The surface covered by this nanobody is a patch of β-strands and adjoining loops on a lipocalin-like domain-containing protein from Bacteroidaceae. It is largely polar, with several acidic side chains set among threonines, glutamines and an arginine.

Target sequence: MKKWIYMLITAAGLLAGAAGCKKAPINSNVEGFWILERFTVTETGETVECERLYYSITRMVTEVAEKNGSKGYGAYIGRTEYRNGETQLVVKDFKVRKSTGDNGQDAPVEKLKHFGIGNQQETVFDIEYCNGKKMTLQSDYARLELTKF

Starting nanobody: QVQLVESGGGPVEAGGSLRLSCAASGRTSSTYAYAWFRQAPGKEREFLSVLYRGLPDPSIADSVKGRFTMSRDPAKITVYLQMNGLKPEDTAVYYCAARELGSGYGFRTPEGYDDWGQGTQVTVSS

Backbone model:
């Protein structure tokens, strides 16, 4: 009886521990919490200096968000994928962060553009530089300059 | 559609230099990026460099950084690949490629490019 209850408690603890699997990164230099310093629109060369805009990158999801700012840009989350031998960071299917369930609201592209993202369905970033403290990402929409928080 | 014609390839001794040219024609006003790739016999196409419409500096593959540079003639629709310190392993067919505005494909894979030249052979002897 007591071993039985202990085993059930242990199994529940393992399930809760499995929820923390985010600690096993595929690329520890790229994954983390990043300040978006600026981005340059690839087509025009216009540079946008950013304030209080962040990228949170994990092996499973990438979040872009304004934190403690006044612009009302919001927060959006997409699925992370590495491609081409981990030389590309891909983020797919951006949803509004506050959405829940399988029918989460698609992120408006106009909102994503504040973060240097021009596509809701799929953004392929070439990782042009990353040393774990500074990172440069290049998509067809923008070149991003990021600093580890 | 953009038509691309590469030139400037040929034989060169190890340690030498070549400048490849890529002349673009057709609907070039919507071209978003120009890139150089190469393909050695029996290998996949390898990314070398890309020059973006709105950005001043090219992106260069690590394998050739410091030896290869890419530039554009502001008066012509022509891009160049300057190759210095050539090695026998640089022997390949060199391709110019052009990309119109796309939907999120990366610039470092062949799938990211809509138009391709026929290629120019570079052969580096020992």
């Amino acid at each position: 009886m007591k071993k039985w209850i202990y085993m059930l408690i242990t199994a529940a603890g393992l399930l809760a521990g499995a929820a923390g699997c985010k600690k096993a990164p595929i690329n520890s230099n790229v994954e983390g919490f990043w300040i978006l310093e600026r981005f340059t629109v690839t087509e025009t060369g216009e540079t946008v200096e950013c304030e209080r805009l962040y990228y949170s990158i994990t092996r499973m999801v990438t979040e872009v968000a304004e934190k403690n700012g006044s612009k009302g840009y919001g927060a959006y989350i997409g699925r992370t994928e590495y491609r081409n031998g981990e030389t590309q960071l891909v983020v797919k299917d951006f949803k509004v962060r506050k959405s829940t369930g399988d029918n989460g609201q698609d992120a408006p592209v106009e909102k994503l553009k504040h973060f240097g993202i021009g596509n809701q369905q799929e953004t392929v970033f070439d990782i042009e530089y990353c040393n774990g403290k500074k990172m440069t990402l290049q998509s067809d929409y923008a070149r991003l300059e990021l600093t580890k928080f | 559609q953009v038509q691309l014609v590469e030139s400037g390839g040929g034989p060169v001794e190890a340690g030498g230099s070549l400048r490849l040219s890529c002349a673009a024609s057709g609907r070039t006003s919507s071209t978003y990026a120009y890139a150089w790739f190469r393909q050695a016999p029996g290998k996949e196409r390898e990314f070398l460099s890309v020059l973006y419409r709105g950005l001043p500096d090219p992106s260069i593959a690590d394998s050739v950084k410091g030896r290869f540079t890419m530039s554009r003639d502001p008066a012509k629709i022509t891009v160049y690949l300057q190759m210095n310190g050539l090695k026998p392993e640089d022997t390949a067919v060199y391709y110019c490629a052009a990309r119109e505005l796309g939907s999120g494909y990366g610039f470092r894979t062949p799938e990211g490019y809509d138009d391709w030249g026929q290629g120019t052979q570079v052969t580096v002897s020992s």

All structures and changes in binding described here are predictions, and none has been measured. Numbering runs sequentially along each chain, without an antibody scheme. Each variant is made from and compared with the reference, the best design so far, and its swaps lie in the nanobody's binding loops, CDR1, CDR2 and CDR3.

## Variant 1: Y32R and Y105R

With Y32R in CDR1 and Y105R in CDR3, predicted affinity is much higher. Binder Tyr32 lies against target Thr42, Glu43 and Asp140 and hydrogen-bonds to the Asp140 backbone, whereas Arg32 only grazes Glu43. Position 105 stays at the fringe of target Val124 and Asp140, and binder Ser59 loses a hydrogen bond to target Arg143.

These contacts do not explain the gain, although added positive charge may suit the acidic surface. Neither swap can be credited alone, and both enter the reference.

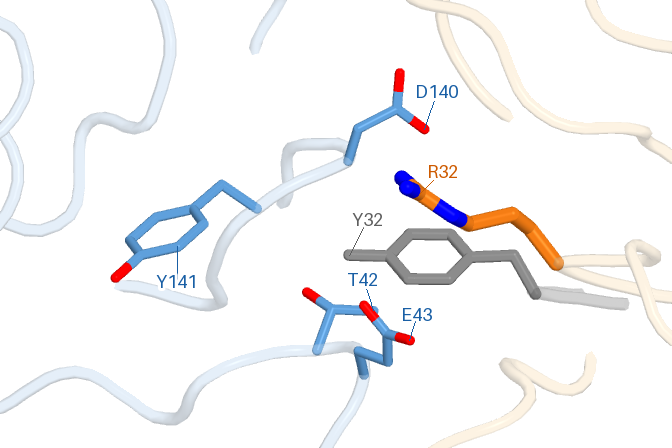
Y32R is shown near target Thr42, Glu43 and Asp140, with the old side chain gray, the new one orange and target residues blue. Throughout, dashed lines are the polar contacts of just the one model drawn; the text counts only contacts that most of the models share.

## Variant 2: L55R

The CDR2 swap L55R comes out far behind in the prediction. Binder Leu55 rests on target Thr42 in the reference, but the variant cannot be placed reliably. A long, charged side chain may fit poorly where a compact, nonpolar one sits. Leucine stays.

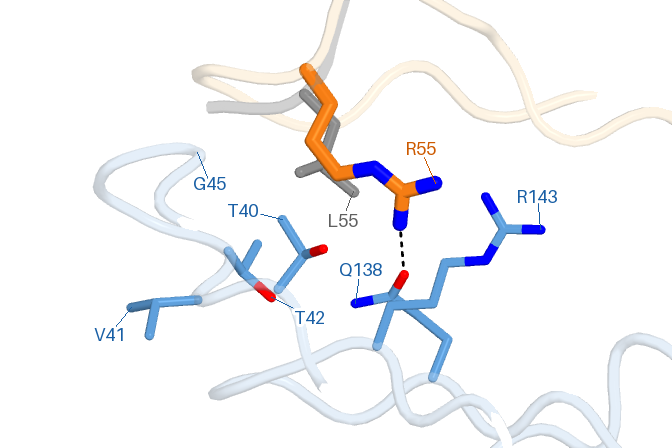
L55R is shown with target Thr40, Thr42, Gln138 and Arg143.

## Variant 3: R99Y and F107Y

Together, R99Y and F107Y in CDR3 are expected to reduce affinity. Binder Arg99 forms a salt bridge with target Asp140, which Tyr99 replaces with packing and a hydrogen bond. Binder Tyr107 keeps most contacts of Phe107 but loses target Ser139, while binder Arg32 gains a hydrogen bond to the Asp140 backbone. The lost charge pair is a plausible cause, though it is not isolated. Neither swap is kept.

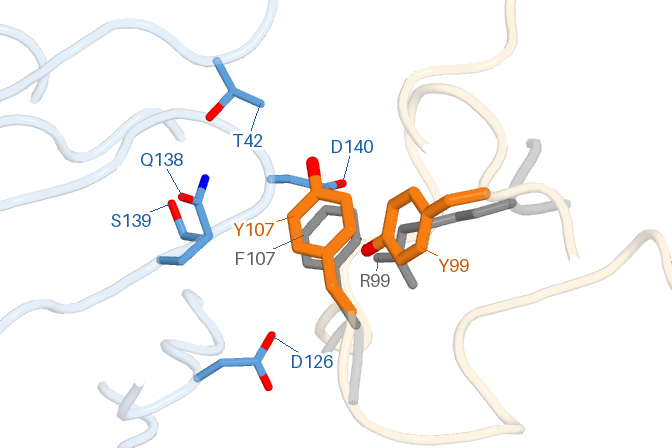
R99Y and F107Y appear beside target Asp126, Gln138, Ser139 and Asp140.

## Variant 4: F107L and T109S

For F107L and T109S in CDR3, the predicted effect is strongly negative. Binder Phe107 lies across target Gln138, Ser139 and Asp140, and binder Thr109 meets target Asn84. Both replacements are smaller and might cover less surface, but the variant's placement is too uncertain to confirm this. The reference stands.

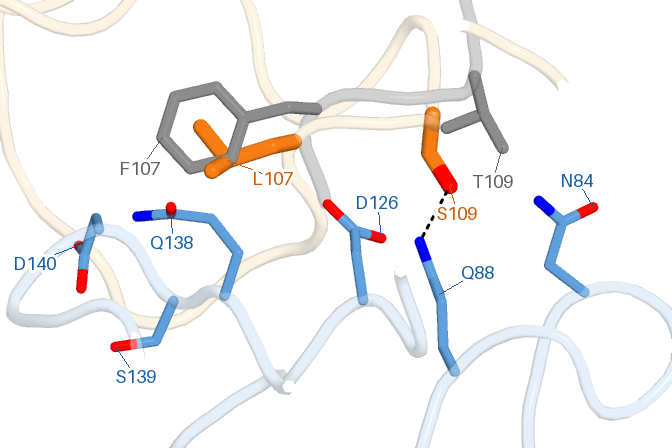
F107L and T109S are shown with target Asn84, Asp126, Gln138 and Asp140.

## Variant 5: G54K and L55Q

Predicted affinity is much lower with G54K and L55Q in CDR2. Binder Gly54 shares a backbone-to-backbone hydrogen bond with target Thr42, whereas Lys54 leans on target Glu43 and Thr44. Binder residue 55 moves from Thr42 to target Thr40 and Arg143.

Binder Asp57 and Ser59 gain contacts, but binder Tyr52 loses its hydrogen bond to target Glu128. The loop seems to settle less favorably, through either swap or both, and the pair is dropped.

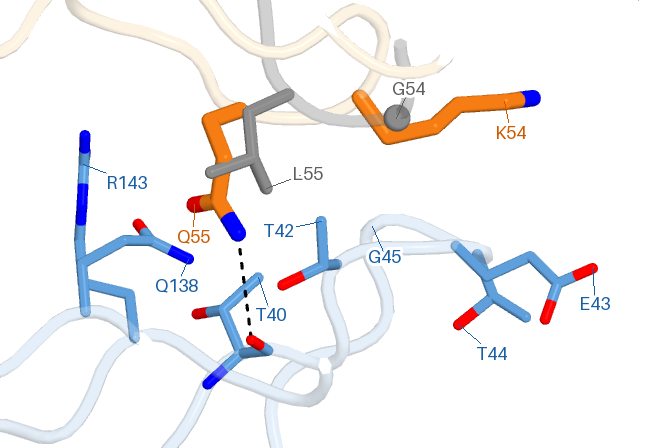
G54K and L55Q appear with target Thr40, Thr42, Glu43, Thr44 and Arg143.

## Variant 6: R108A

R108A in CDR3 is expected to reduce affinity sharply. Binder Arg108 lies against target Asp126, and no dependable arrangement emerges for the alanine variant. Arginine probably supplies both reach and favorable charge near this acidic strand, and it is retained.

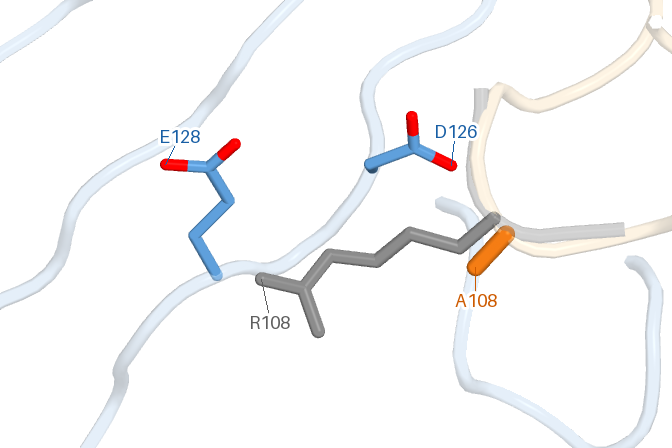
R108A is overlaid on the earlier design's pose beside target Asp126 and Glu128.

## Variant 7: T109L

T109L in CDR3 has a large negative predicted effect. Both side chains contact target Asn84, so the contacts leave the loss unexplained. Leucine is bulkier and lacks a hydroxyl, which may suit this polar neighbor poorly. Threonine remains.

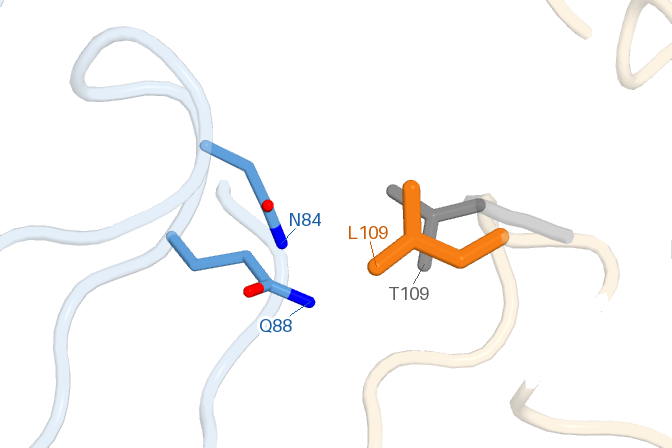
T109L is shown near target Asn84 and Gln88.

## Variant 8: Y52V and S103P

Combining Y52V in CDR2 with S103P in CDR3 puts the variant far behind in the prediction. Binder Tyr52 hydrogen-bonds to target Glu128 and touches Thr42 and Gln138, while binder Ser103 only skims target Asn119 and Asp140.

The variant has no trustworthy modelled position. Valine cannot supply tyrosine's hydrogen bond, and proline restricts the backbone, so either could be responsible. Both are discarded.

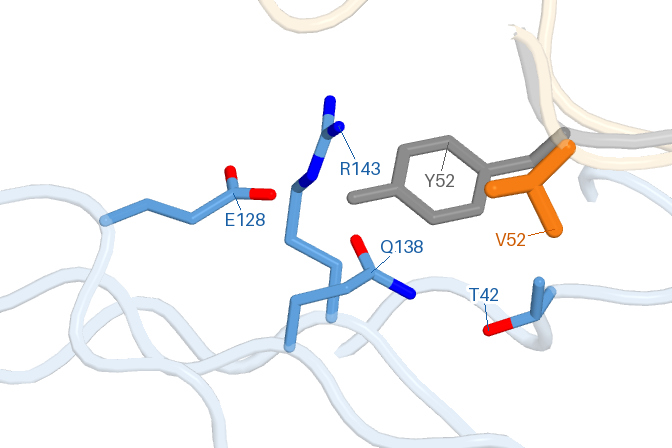
Y52V is overlaid on the earlier design's pose with target Thr42, Glu128 and Gln138.

## Variant 9: G54F

G54F in CDR2 comes out ahead in the prediction. The backbone hydrogen bond from binder Gly54 to target Thr42 gives way to packing of Phe54 against target Glu43, and binder Tyr52 also leaves Thr42. An aromatic ring can cover the nonpolar stem of a glutamate, which may outweigh these losses. G54F joins the reference.

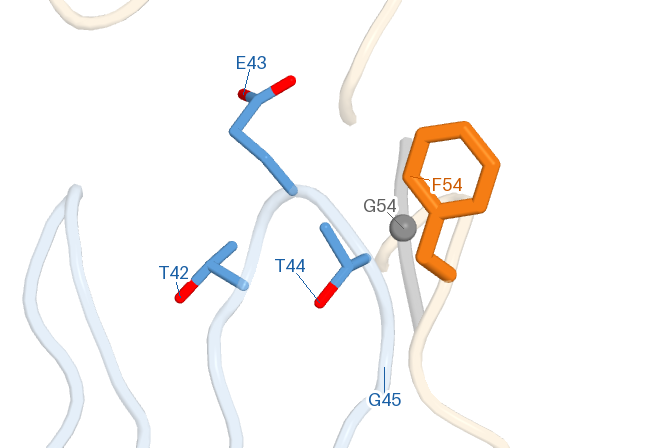
G54F appears beside target Thr42, Glu43 and Thr44.

## Variant 10: T109A

With T109A in CDR3, predicted affinity is lower. Binder Thr109 sits against target Asn84, whereas alanine scarcely reaches Asn84 and Gln88. Since the larger leucine also fares poorly, the site appears to prefer threonine's size, its polarity or both. The swap is not adopted.

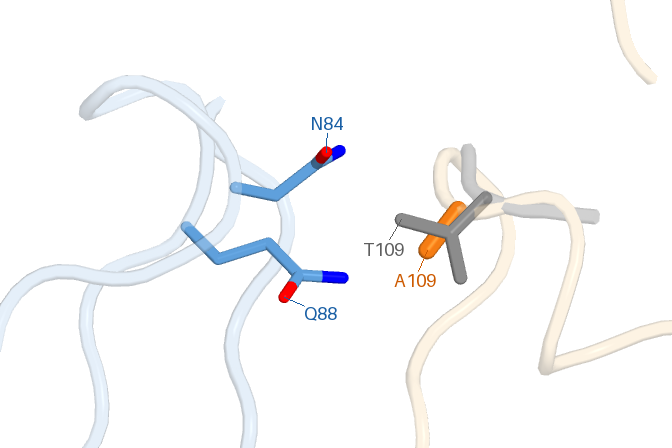
T109A is shown near target Asn84 and Gln88.

## Variant 11: G104A and G106Q

The CDR3 swaps G104A and G106Q are expected to reduce affinity greatly. Binder residue 104 loses its backbone hydrogen bond to target Asp140, and Gln106 lies against Asp140, where Gly106 only brushes target Gln88, Val124 and Asp126. Hydrogen bonds from binder Tyr52, Arg105 and Phe107 to target Glu128, Gln88 and Asp126, respectively, also disappear.

New salt bridges from binder Arg108 to target Asp126 and Glu128 do not compensate. One or both glycines probably allow the loop backbone to approach closely, and both stay.

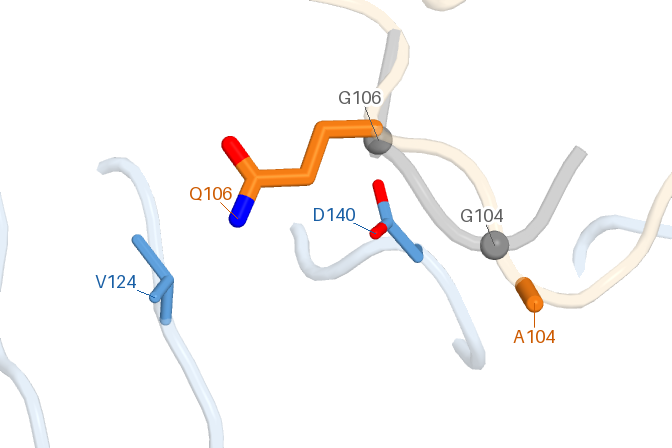
G104A and G106Q are shown with target Val124 and Asp140, with the old binder overlaid on the new pose.

## Variant 12: S103G

The predicted effect of S103G in CDR3 is negative. Binder Ser103 has only marginal contact with target Asp140, and glycine gains a backbone hydrogen bond to it, so the contacts do not account for the result. A more flexible loop may be costlier to order. Serine is kept.

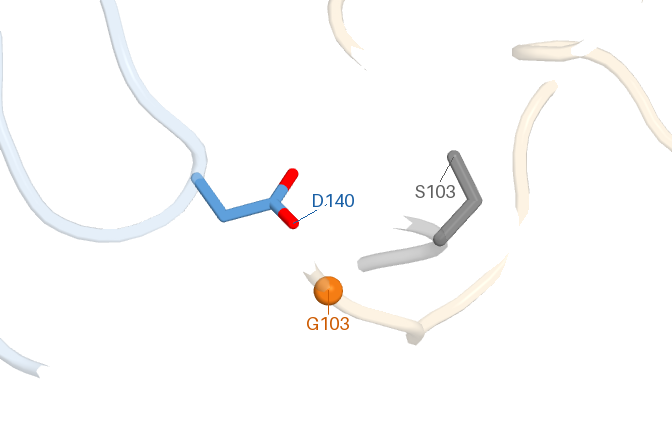
S103G appears next to target Asp140.

## Variant 13: G106V

G106V in CDR3 falls far behind in the prediction. Valine turns glycine's light contact with target Val124 into packing, but binder Arg105 loses its backbone hydrogen bond to target Gln88, and binder Thr109 parts from target Asn84. The Gln88 bond is also lost in the variant carrying Gln106, suggesting that a side chain here displaces the loop. The reference is unchanged.

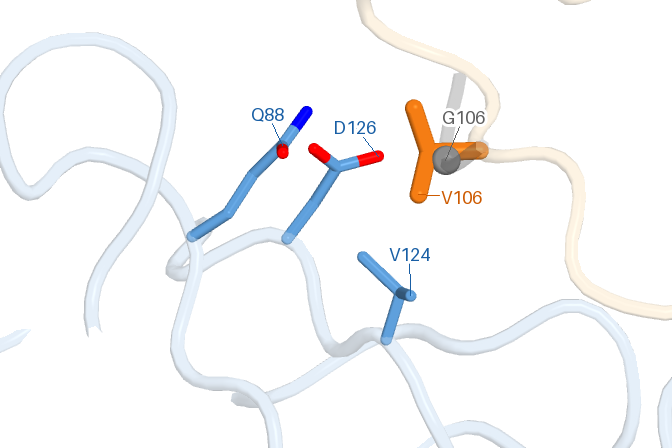
G106V is shown among target Gln88, Val124 and Asp126.

## Variant 14: R99I

Predicted affinity is far lower with R99I in CDR3. The salt bridge from binder Arg99 to target Asp140 vanishes, and isoleucine finds no lasting contact. This single swap supports the inference from variant 3 that the charge pair matters. Arginine stays.

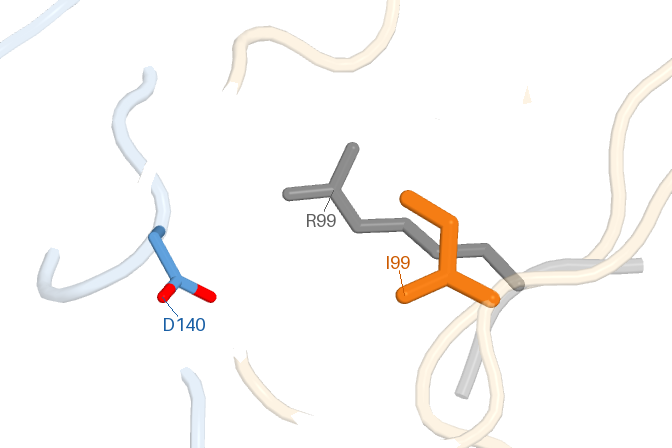
R99I is shown beside target Asp140.

## Variant 15: L55R

L55R, now next to Phe54 in CDR2, has a strongly negative predicted effect. In this reference, binder Leu55 rests on target Thr40 and Arg143. Arg55 gains a salt bridge to target Glu128 and a hydrogen bond to Gln138, but brings its positive charge close to Arg143.

Although binder Arg32 and Phe54 gain contacts, binder Gly104 and Arg105 lose their backbone hydrogen bonds to the target. Repulsion and a disturbed CDR3 plausibly outweigh the gains, and leucine is again retained.

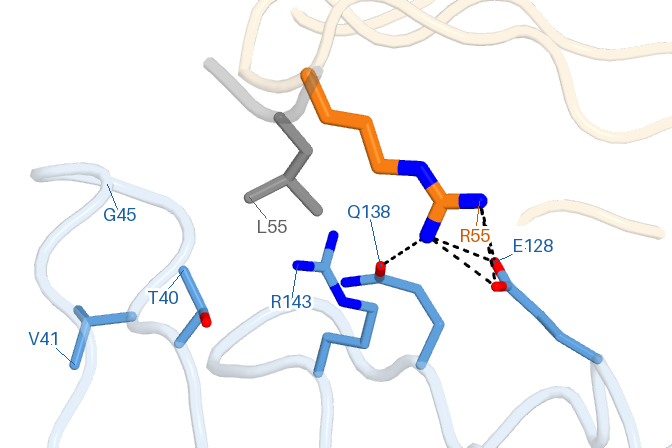
L55R appears with target Thr40, Glu128, Gln138 and Arg143.

## Variant 16: R32Y and P58A

R32Y in CDR1 with P58A in CDR2 is expected to enhance affinity. Binder Arg32 gives up the salt bridge it now makes with target Glu43, and the restored tyrosine lies on target Thr42 and hydrogen-bonds to its backbone. Binder Leu101 gains packing against target Asp140, and binder Gly102 gains a backbone hydrogen bond to it.

Neither proline nor alanine at binder position 58 makes a persistent contact, so any effect there is probably indirect. The contributions cannot be separated, and both swaps are carried forward.

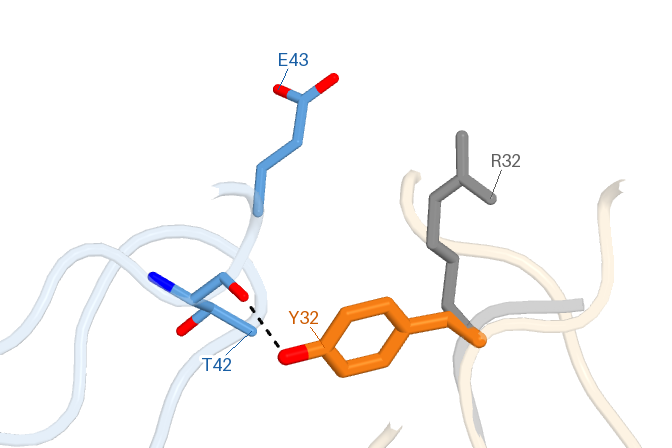
R32Y is shown beside target Thr42 and Glu43.

## Variant 17: F54G and F107L

With F54G in CDR2 and F107L in CDR3, predicted affinity is much lower. Binder Phe54 covers target Glu43 and Thr44, and binder Phe107 covers target Gln138 and Asp140. Without these rings, the nanobody's position is uncertain. F54G undoes an earlier predicted gain, but F107L is never tested alone, so its share is unknown. Neither is kept.

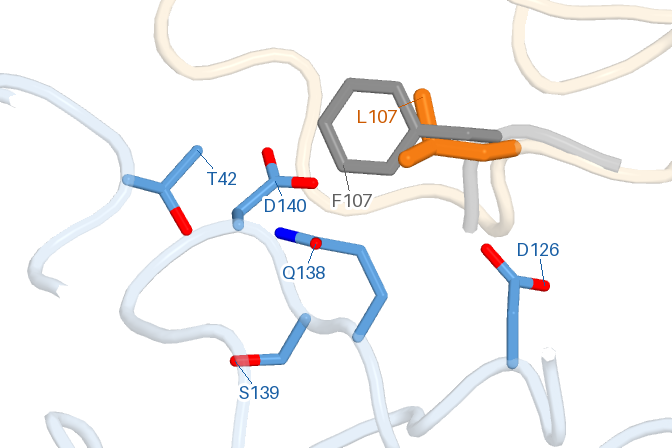
F107L is overlaid on the earlier design's pose near target Asp126, Gln138 and Asp140.

## The final design

The best design overall is variant 16, which differs from the start by G54F, P58A and Y105R. Its predicted affinity is much higher than that of the start, and its interface is modelled with confidence.

Final sequence: QVQLVESGGGPVEAGGSLRLSCAASGRTSSTYAYAWFRQAPGKEREFLSVLYRFLPDASIADSVKGRFTMSRDPAKITVYLQMNGLKPEDTAVYYCAARELGSGRGFRTPEGYDDWGQGTQVTVSS

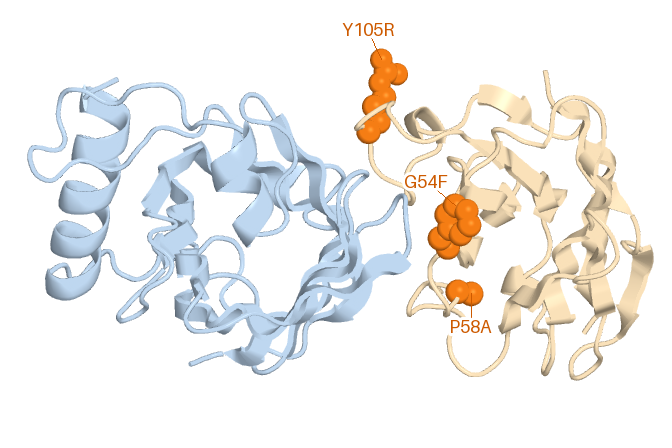
The final complex is shown with the target pale blue, the binder pale orange and the side chains that differ from the start as orange spheres.

The predictions favor a binder that surrounds target Asp140, using a salt bridge from Arg99 and backbone hydrogen bonds from Gly102, Ser103 and Gly104. Along the rest of CDR3, they favor glycine at 106, arginine at 108 beside target Asp126 and Glu128, and threonine at 109 against target Asn84. Binder Gly104, Arg105 and Phe107 belong to the same favored arrangement, although their evidence comes only from paired swaps.

In CDR2, the predictions favor an aromatic ring at 54 over target Glu43 and Thr44, and leucine at 55 against target Thr40 and Arg143. Binder tyrosines at 32 and 52 supply hydrogen bonds to target Thr42 and Glu128, again without being tested singly.

The changes predicted to be worth avoiding are removing the binder's arginine at 99 or 108, placing positive charge at 55, adding bulk at 106, putting glycine at 103 and resizing residue 109. On this surface, a new side-chain contact tends to be a poor trade when it costs CDR3 its backbone hydrogen bonds.